# Designing an antibody Fv against a Methylobacterium DUF2188 protein

How do you cover hydrophobic side chains that sit right beside a row of carboxylates? That is the problem at this site on a DUF2188 domain-containing protein from Methylobacterium, where burying nonpolar surface risks taking water away from nearby charges. All structures and binding outcomes here are computed predictions, with no affinity measurements behind them.

Target: MWILQWGDSTNRAGGQWNHEEHESSEKALAAAKTKLQMGLFAHAIHSPAGVQWMTGDEITNAVEQDEAVPTP

Starting Fv: VH: QVQLQQSGPEDVKPGASVKISCKASGYETFTKLNKWNWVKQSPGKGLEWLAHIEYDGSATYNPSLKSRATLTVDKSSSTVYLELRSLTSEDSSVYYCARLRELNFIKRMDYWGQGTTVTVSS VL: DIVMTQTPSSLPVSLGDQASISCRSSQSLLDDYGDNALEWYLQKPGQSPKLLIYKASSRASGVPDRFSGSGSGTDFTLKISRVEAEDLGIYYCFQLLETPYTFGAGTKLELK

The predicted pose of the binder on its target:
Amino acid sequence: MWILQWGDSTNRAGGQWNHEEHESSEKALAAAKTKLQMGLFAHAIHSPAGVQWMTGDEITNAVEQDEAVPTP
Amino acid sequence: QVQLQQSGPEDVKPGASVKISCKASGYETFTKLNKWNWVKQSPGKGLEWLAHIEYDGSATYNPSLKSRATLTVDKSSSTVYLELRSLTSEDSSVYYCARLRELNFIKRMDYWGQGTTVTVSS
Amino acid sequence: DIVMTQTPSSLPVSLGDQASISCRSSQSLLDDYGDNALEWYLQKPGQSPKLLIYKASSRASGVPDRFSGSGSGTDFTLKISRVEAEDLGIYYCFQLLETPYTFGAGTKLELK
């Protein structure tokens, strides 16, 4: 399962994240976009191997400007 | 990609007012999270932040403007306006608009208009 | 107001040199999230400023990796590892922690 780490402003300030499981990298990134549209925080996306696939900056850039997404 | 297109040059006399515009175009998913900024650059001098306005019309001004400025936004045309009143020769400058994006708790001022030259001459 | 002090005011270089520009703020630029609200811009003659670095060290899209930003709190540095002709112009640091947002006075990067 792909893991989206996310939170609200309290989570961002405190460095604590909620985890959300997704079947694919595409679904995880789409869920991150939804969090950003709600004014929430997207911290990172991890692959099933536990490797960080996308940072918060990479997520933000990919969602806003349709920038290149790293290969899963 | 966002593009910011500003209105053309203005030649005015002391004591007059000007109203300059900045139109945003291009792809934007999160328009409501942007703050639209105005920045002044005087000849031979650096950059001075003047003000910003949010999508809902809430504006914040640099006290240096001494209440001589008004920012407005037209949502239907994606255009922001800066009105400067009671102009003096000190207001002769290039005025830039710039987008401040605040997304994912990250602020950056990433896109700038081409600038509008205002010349105040007696 | 947060005062931004930028040094040097002029930096003569040869192409291929490493360049280093300093920016110091009168108060910490760390926000509540541990990020520095500090940006670097390049303004080439006749052009608008262009964002190079945000959050003190993050490169904006399309900015070459020869540009790097470092520092935290009150002391910040922009480095160019190998200066190219397209890098010439005036560099500004900028704080956006609190209004009024403020710029440094600029550093002119120019050929010897």

Binder residues are marked HC (heavy chain) or LC (light chain), and unmarked residues belong to the target. Numbering is sequential along each chain. Each trial is compared with the working design, the best one up to that point.

## CDR-H3 along the acidic helix

Trial 1 is HC Arg101Tyr, and predicted affinity decreases sharply. The arginine lies against Glu64 and forms a salt bridge with it, whereas the tyrosine variant has no reliable pose. A neutral ring cannot supply that charge pairing, which probably matters on such an acidic helix.

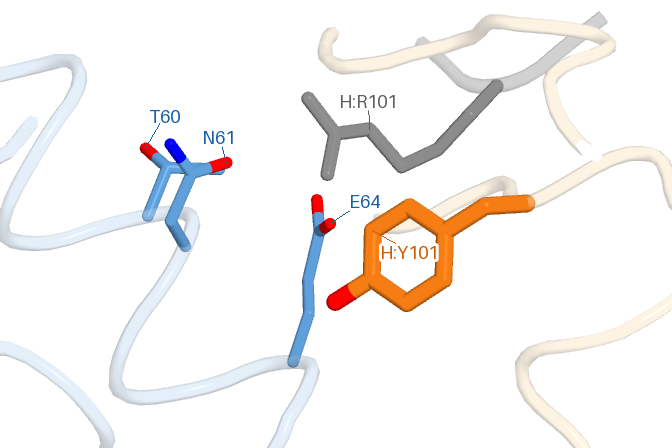
HC Arg101Tyr near Thr60, Asn61 and Glu64, with the old side chain gray, the new one orange and target residues blue. Each close-up shows one of several predicted models, with close polar atoms joined by dashes; the discussion ignores those that don't recur across predictions.

With HC Phe105Thr in trial 2, predicted affinity increases. Phenylalanine touches Ser9 and Phe41; threonine keeps Phe41 and meets Arg12 instead. Elsewhere, LC Tyr54 gains a hydrogen bond to Asp57 and HC Ile106 reaches Thr60, although some packing on Glu64 goes. The smaller residue may let the loop settle better. This becomes the working design.

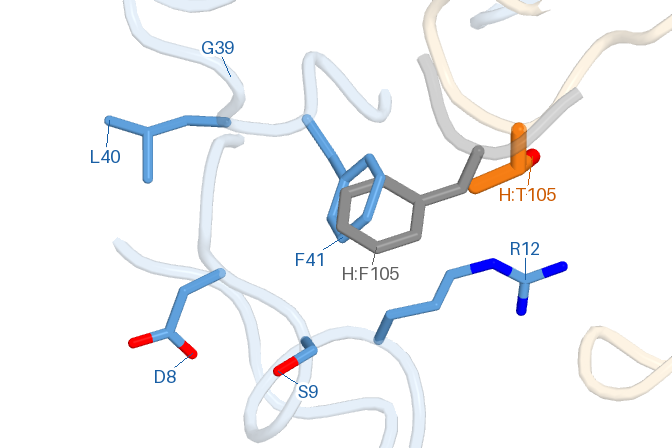
HC Phe105Thr with Ser9, Arg12 and Phe41.

Trial 3, HC Ile106His, scores below the working design. Isoleucine rests on Asp57 and Thr60. Histidine keeps Thr60 and hydrogen-bonds to Asp57, but HC Phe30 loses Leu36 and Gln37. The new bond apparently does not repay the lost packing.

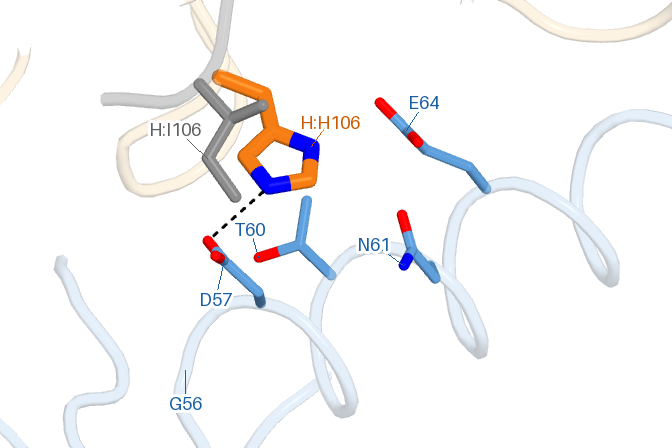
HC Ile106His beside Asp57 and Thr60.

## CDR-H1 and the tip of CDR-H3

HC Thr29Ala, in trial 4, leaves the Fv much less likely to bind, by the model. The threonine in CDR-H1 touches Lys33, and with alanine the complex cannot be placed with confidence. That contact seems too modest to explain the drop, so a branched side chain may also support the loop's shape.

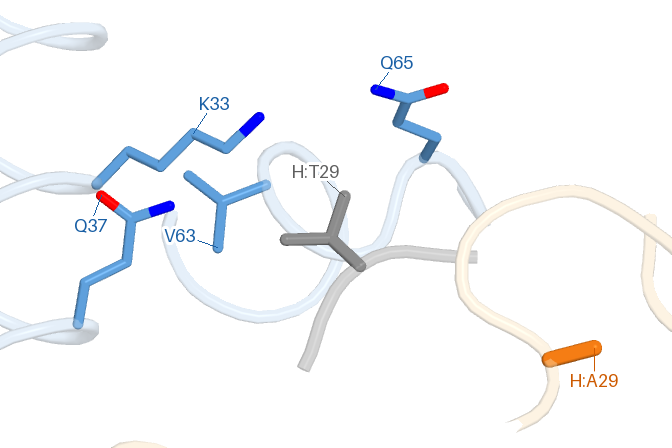
HC Thr29Ala, laid onto the earlier design's pose, with Lys33, Gln37 and Val63.

Trial 5 tries HC Asn104His, and predicted affinity decreases steeply. Asparagine nestles against Leu36, Ala42 and Thr60, hydrogen-bonding to Thr60 and to the backbone of Ala42 and Gly56. Histidine yields no dependable pose. Backbone partners have little freedom to move, so a larger ring probably cannot reproduce the amide's geometry.

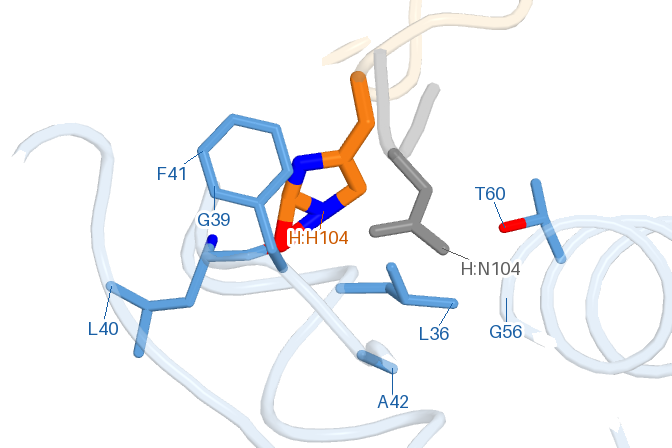
HC Asn104His among Leu36, Ala42, Gly56 and Thr60.

## CDR-H3 and the light chain

Trial 6 combines HC Ile106Leu with LC Ser61Phe and scores below the working design. Leucine keeps Thr60 but lets go of Asp57. In CDR-L2, serine only grazes Asp66 and Glu67, and phenylalanine finds no lasting partner. The pose shifts, and HC Arg101 trades Glu64 for Glu67. Either swap could be responsible.

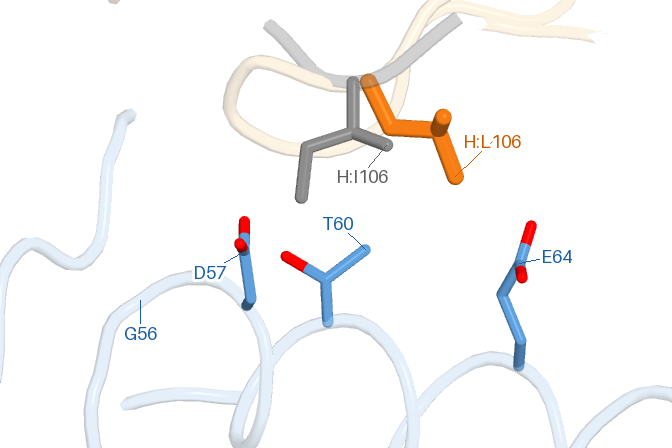
HC Ile106Leu near Asp57, Thr60 and Glu64.

In trial 7, HC Asn104Ser plus LC Tyr33Asp makes binding far less likely in the model. No trustworthy pose remains. Serine is probably too short for the asparagine's hydrogen-bond network, and aspartate removes the CDR-L1 ring that lies against Arg12. The pairing hides how much each costs.

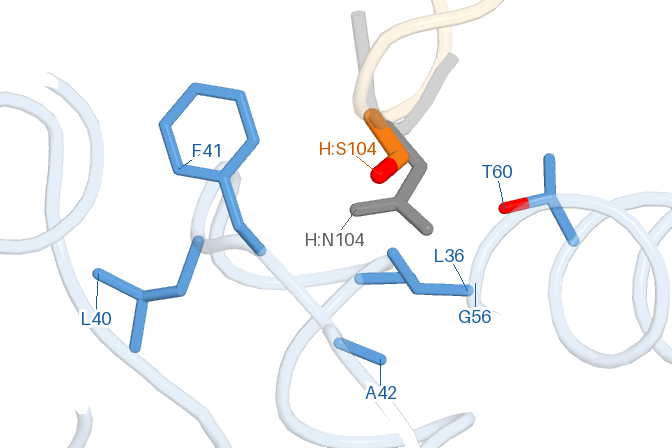
HC Asn104Ser with Ala42, Gly56 and Thr60.

## Around Leu36, Glu64 and Asp66

Trial 8, HC Tyr111Lys, leaves predicted affinity essentially unchanged. The tyrosine at the base of CDR-H3 hydrogen-bonds to Asp66, while lysine makes no stable contact. That bond looks dispensable, and placing a positive charge near an acid brings no evident gain here. The working design keeps tyrosine.

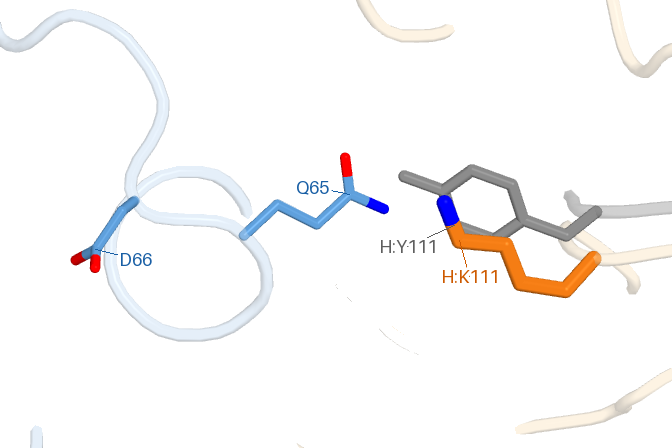
HC Tyr111Lys beside Gln65 and Asp66.

Predicted affinity decreases in trial 9, which pairs HC Phe30Ser with HC Ile106Asp. The CDR-H1 phenylalanine covers Leu36, Gln37 and Val63, but serine touches only Glu64. Aspartate replaces the isoleucine's packing with a negative charge next to Asp57. The pose moves, and HC Arg108 loses its bonds to Asn61 and Glu64. Both lost burial and repulsion are plausible causes.

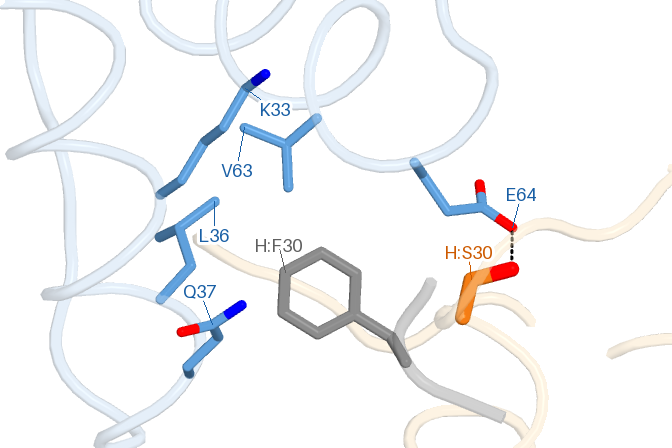
HC Phe30Ser with Leu36, Gln37, Val63 and Glu64.

Trial 10, HC Leu103Phe, scores far below the working design. Leucine fits between Leu36, Thr60 and Glu64, and the phenylalanine variant has no convincing pose. Both residues are hydrophobic, which suggests that size and shape matter in this space.

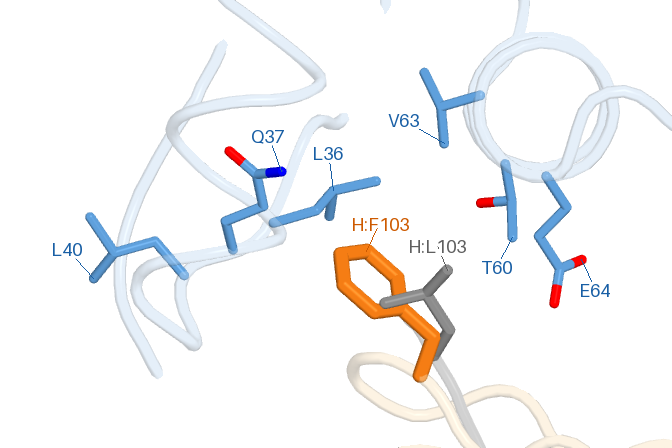
HC Leu103Phe, laid onto the earlier design's pose, with Leu36, Thr60 and Glu64.

Trial 11 makes HC Asp110Asn, and the Fv is more likely to bind, by the model. Aspartate sits close to the like charges of Glu64 and Asp66. Asparagine is similar in size but neutral, and merely brushes Asp66. With no new bond formed, relief of repulsion is the likely explanation. The swap joins the working design.

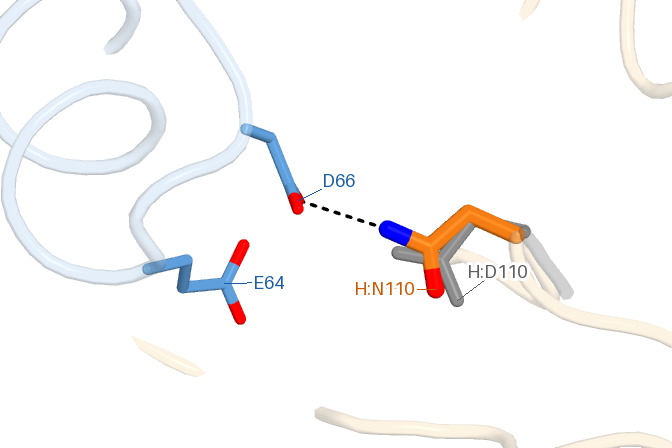
HC Asp110Asn near Glu64 and Asp66.

## The CDR-H3 side chains beside Thr60

Trial 12 repeats HC Ile106His on the updated working design, and predicted affinity decreases markedly. Histidine retains the isoleucine's contacts with Asp57 and Thr60 and adds a hydrogen bond to Asp57, while HC Tyr111 loses Asp66. These contacts do not explain so large a fall, though both histidine trials favor isoleucine.

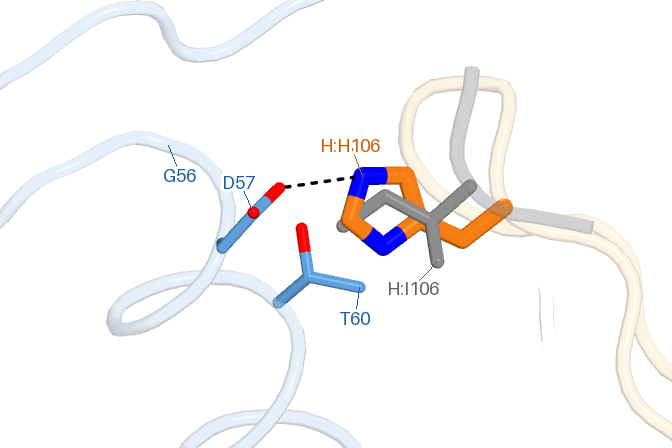
HC Ile106His with Gly56, Asp57 and Thr60.

HC Leu103Arg, in trial 13, scores far below the working design. In place of the leucine's snug fit, arginine forms a salt bridge with Glu64 and a hydrogen bond to the Leu36 backbone. Meanwhile HC Phe30 loses Leu36, Gln37 and Val63. As with phenylalanine, a larger residue seems to fit poorly, even one with a complementary charge.

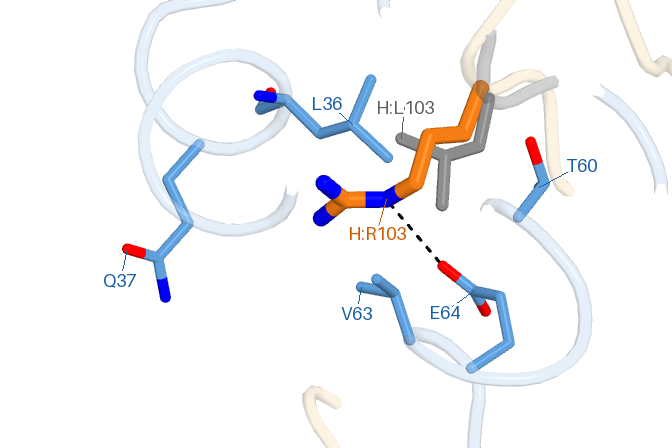
HC Leu103Arg among Leu36, Thr60, Val63 and Glu64.

## CDR-H1 and CDR-L1

Trial 14 joins HC Phe30Asp to LC Tyr33Gln, and the model finds binding less likely. Aspartate gives up the ring's contacts with Leu36, Gln37 and Val63 without replacing them. Glutamine still touches and hydrogen-bonds to Arg12, as tyrosine does. That points toward the heavy-chain swap, although this trial cannot separate them.

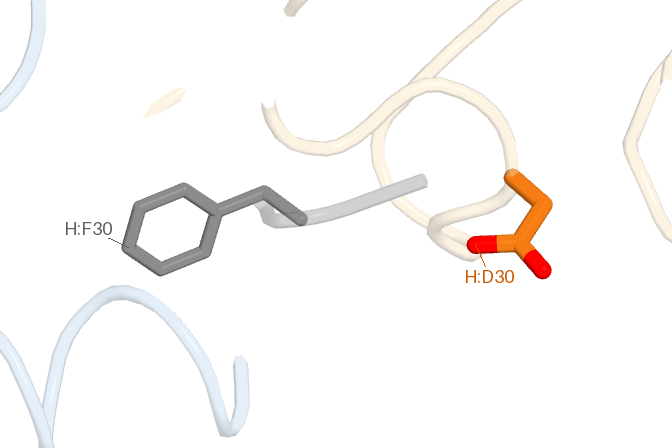
HC Phe30Asp, with the old binder laid onto the new pose and no target residue close enough to draw.

For HC Tyr27Leu in trial 15, predicted affinity decreases. Tyrosine leans on Gln65, whereas leucine has no persistent target contact. The longer aromatic side chain may be needed to reach this edge of the site.

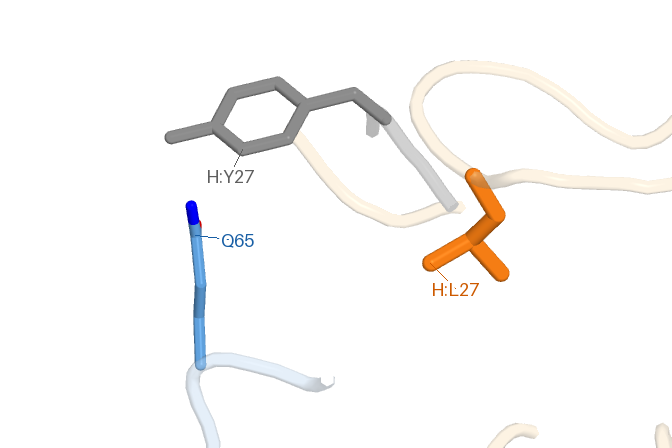
HC Tyr27Leu next to Gln65.

Trial 16, HC Phe30Val, scores below the working design. Valine holds Gln37 but misses Leu36 and Val63, and HC Tyr27 comes off Gln65. This single swap suggests that the position needs the ring's breadth as well as its hydrophobicity.

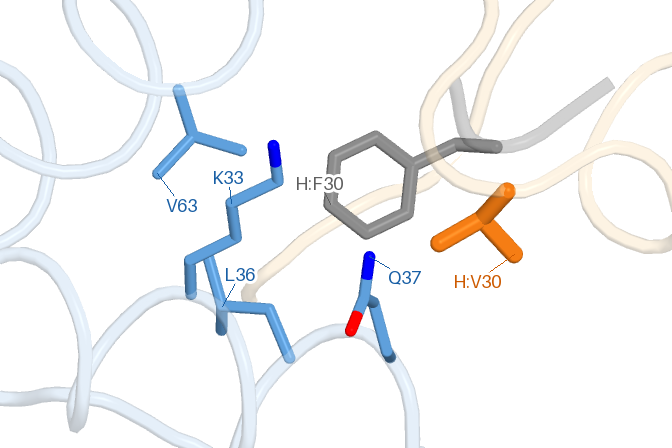
HC Phe30Val with Leu36, Gln37 and Val63.

In trial 17, HC Gly26Pro and HC Thr29Ile go in together, and predicted affinity increases. Position 26 of the HC has no stable target contact before or after, though proline may stiffen the loop. Threonine by now only skims Lys33 and Val63; isoleucine lies against Gln37 and Glu67 and makes a backbone hydrogen bond to Glu67. HC Phe30 also gains a backbone bond there, while HC Glu28 comes close to that like charge. Both swaps are kept, and neither can take the credit alone.

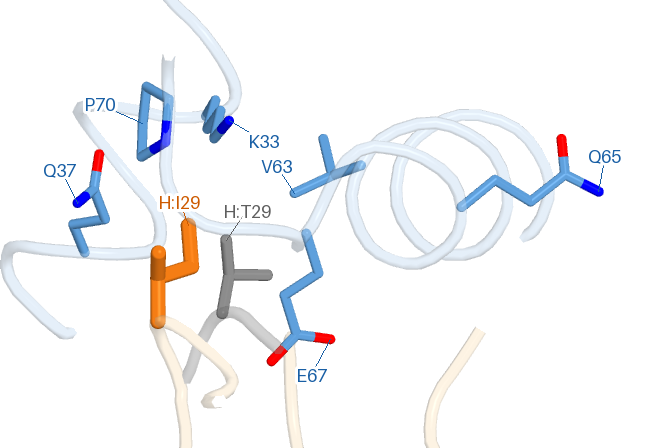
HC Thr29Ile with Lys33, Gln37, Val63 and Glu67.

## The whole interface

The best design overall carries HC Gly26Pro, Thr29Ile, Phe105Thr and Asp110Asn. Its predicted affinity is far above that of the starting Fv, and its interface is modelled with confidence.

Final Fv: VH: QVQLQQSGPEDVKPGASVKISCKASPYEIFTKLNKWNWVKQSPGKGLEWLAHIEYDGSATYNPSLKSRATLTVDKSSSTVYLELRSLTSEDSSVYYCARLRELNTIKRMNYWGQGTTVTVSS VL: DIVMTQTPSSLPVSLGDQASISCRSSQSLLDDYGDNALEWYLQKPGQSPKLLIYKASSRASGVPDRFSGSGSGTDFTLKISRVEAEDLGIYYCFQLLETPYTFGAGTKLELK

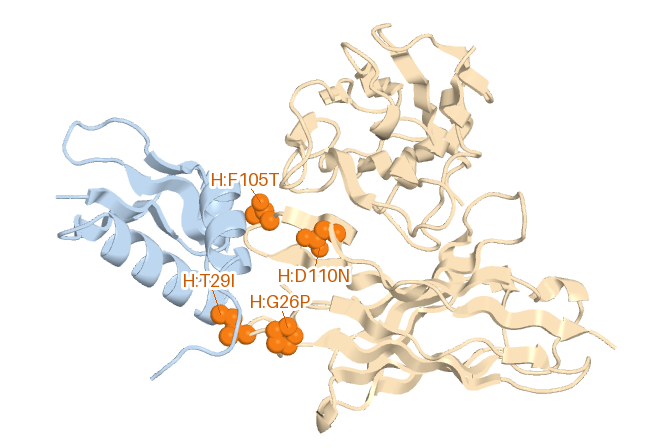
The final complex, with the target pale blue, the binder pale orange and side chains that differ from the start as orange spheres.

The predictions favor closely fitted side chains at the center: HC Leu103 between Leu36 and Thr60, the amide of HC Asn104 against the Ala42 and Gly56 backbone, a small HC Thr105 beside Phe41, and HC Ile106 over Asp57 and Thr60. In CDR-H1, they favor a broad ring at HC 30 across Leu36 and Val63, tyrosine at HC 27, and a branched residue at HC 29, with isoleucine tested only alongside HC Pro26.

The acidic face suits positive or neutral partners. HC Arg101 pairs with Glu64 and Glu67, and HC 110 does better uncharged. HC Arg108 and LC Lys55 also form salt bridges, to Glu64 and Asp57 respectively, though neither is varied here.

The modelled results argue against enlarging HC 103 or 104, shrinking HC 29 or 30, removing the charge at HC 101, or placing acids beside Asp57 and Glu64. An extra hydrogen bond or salt bridge is not expected to help if it disturbs the packing around Leu36.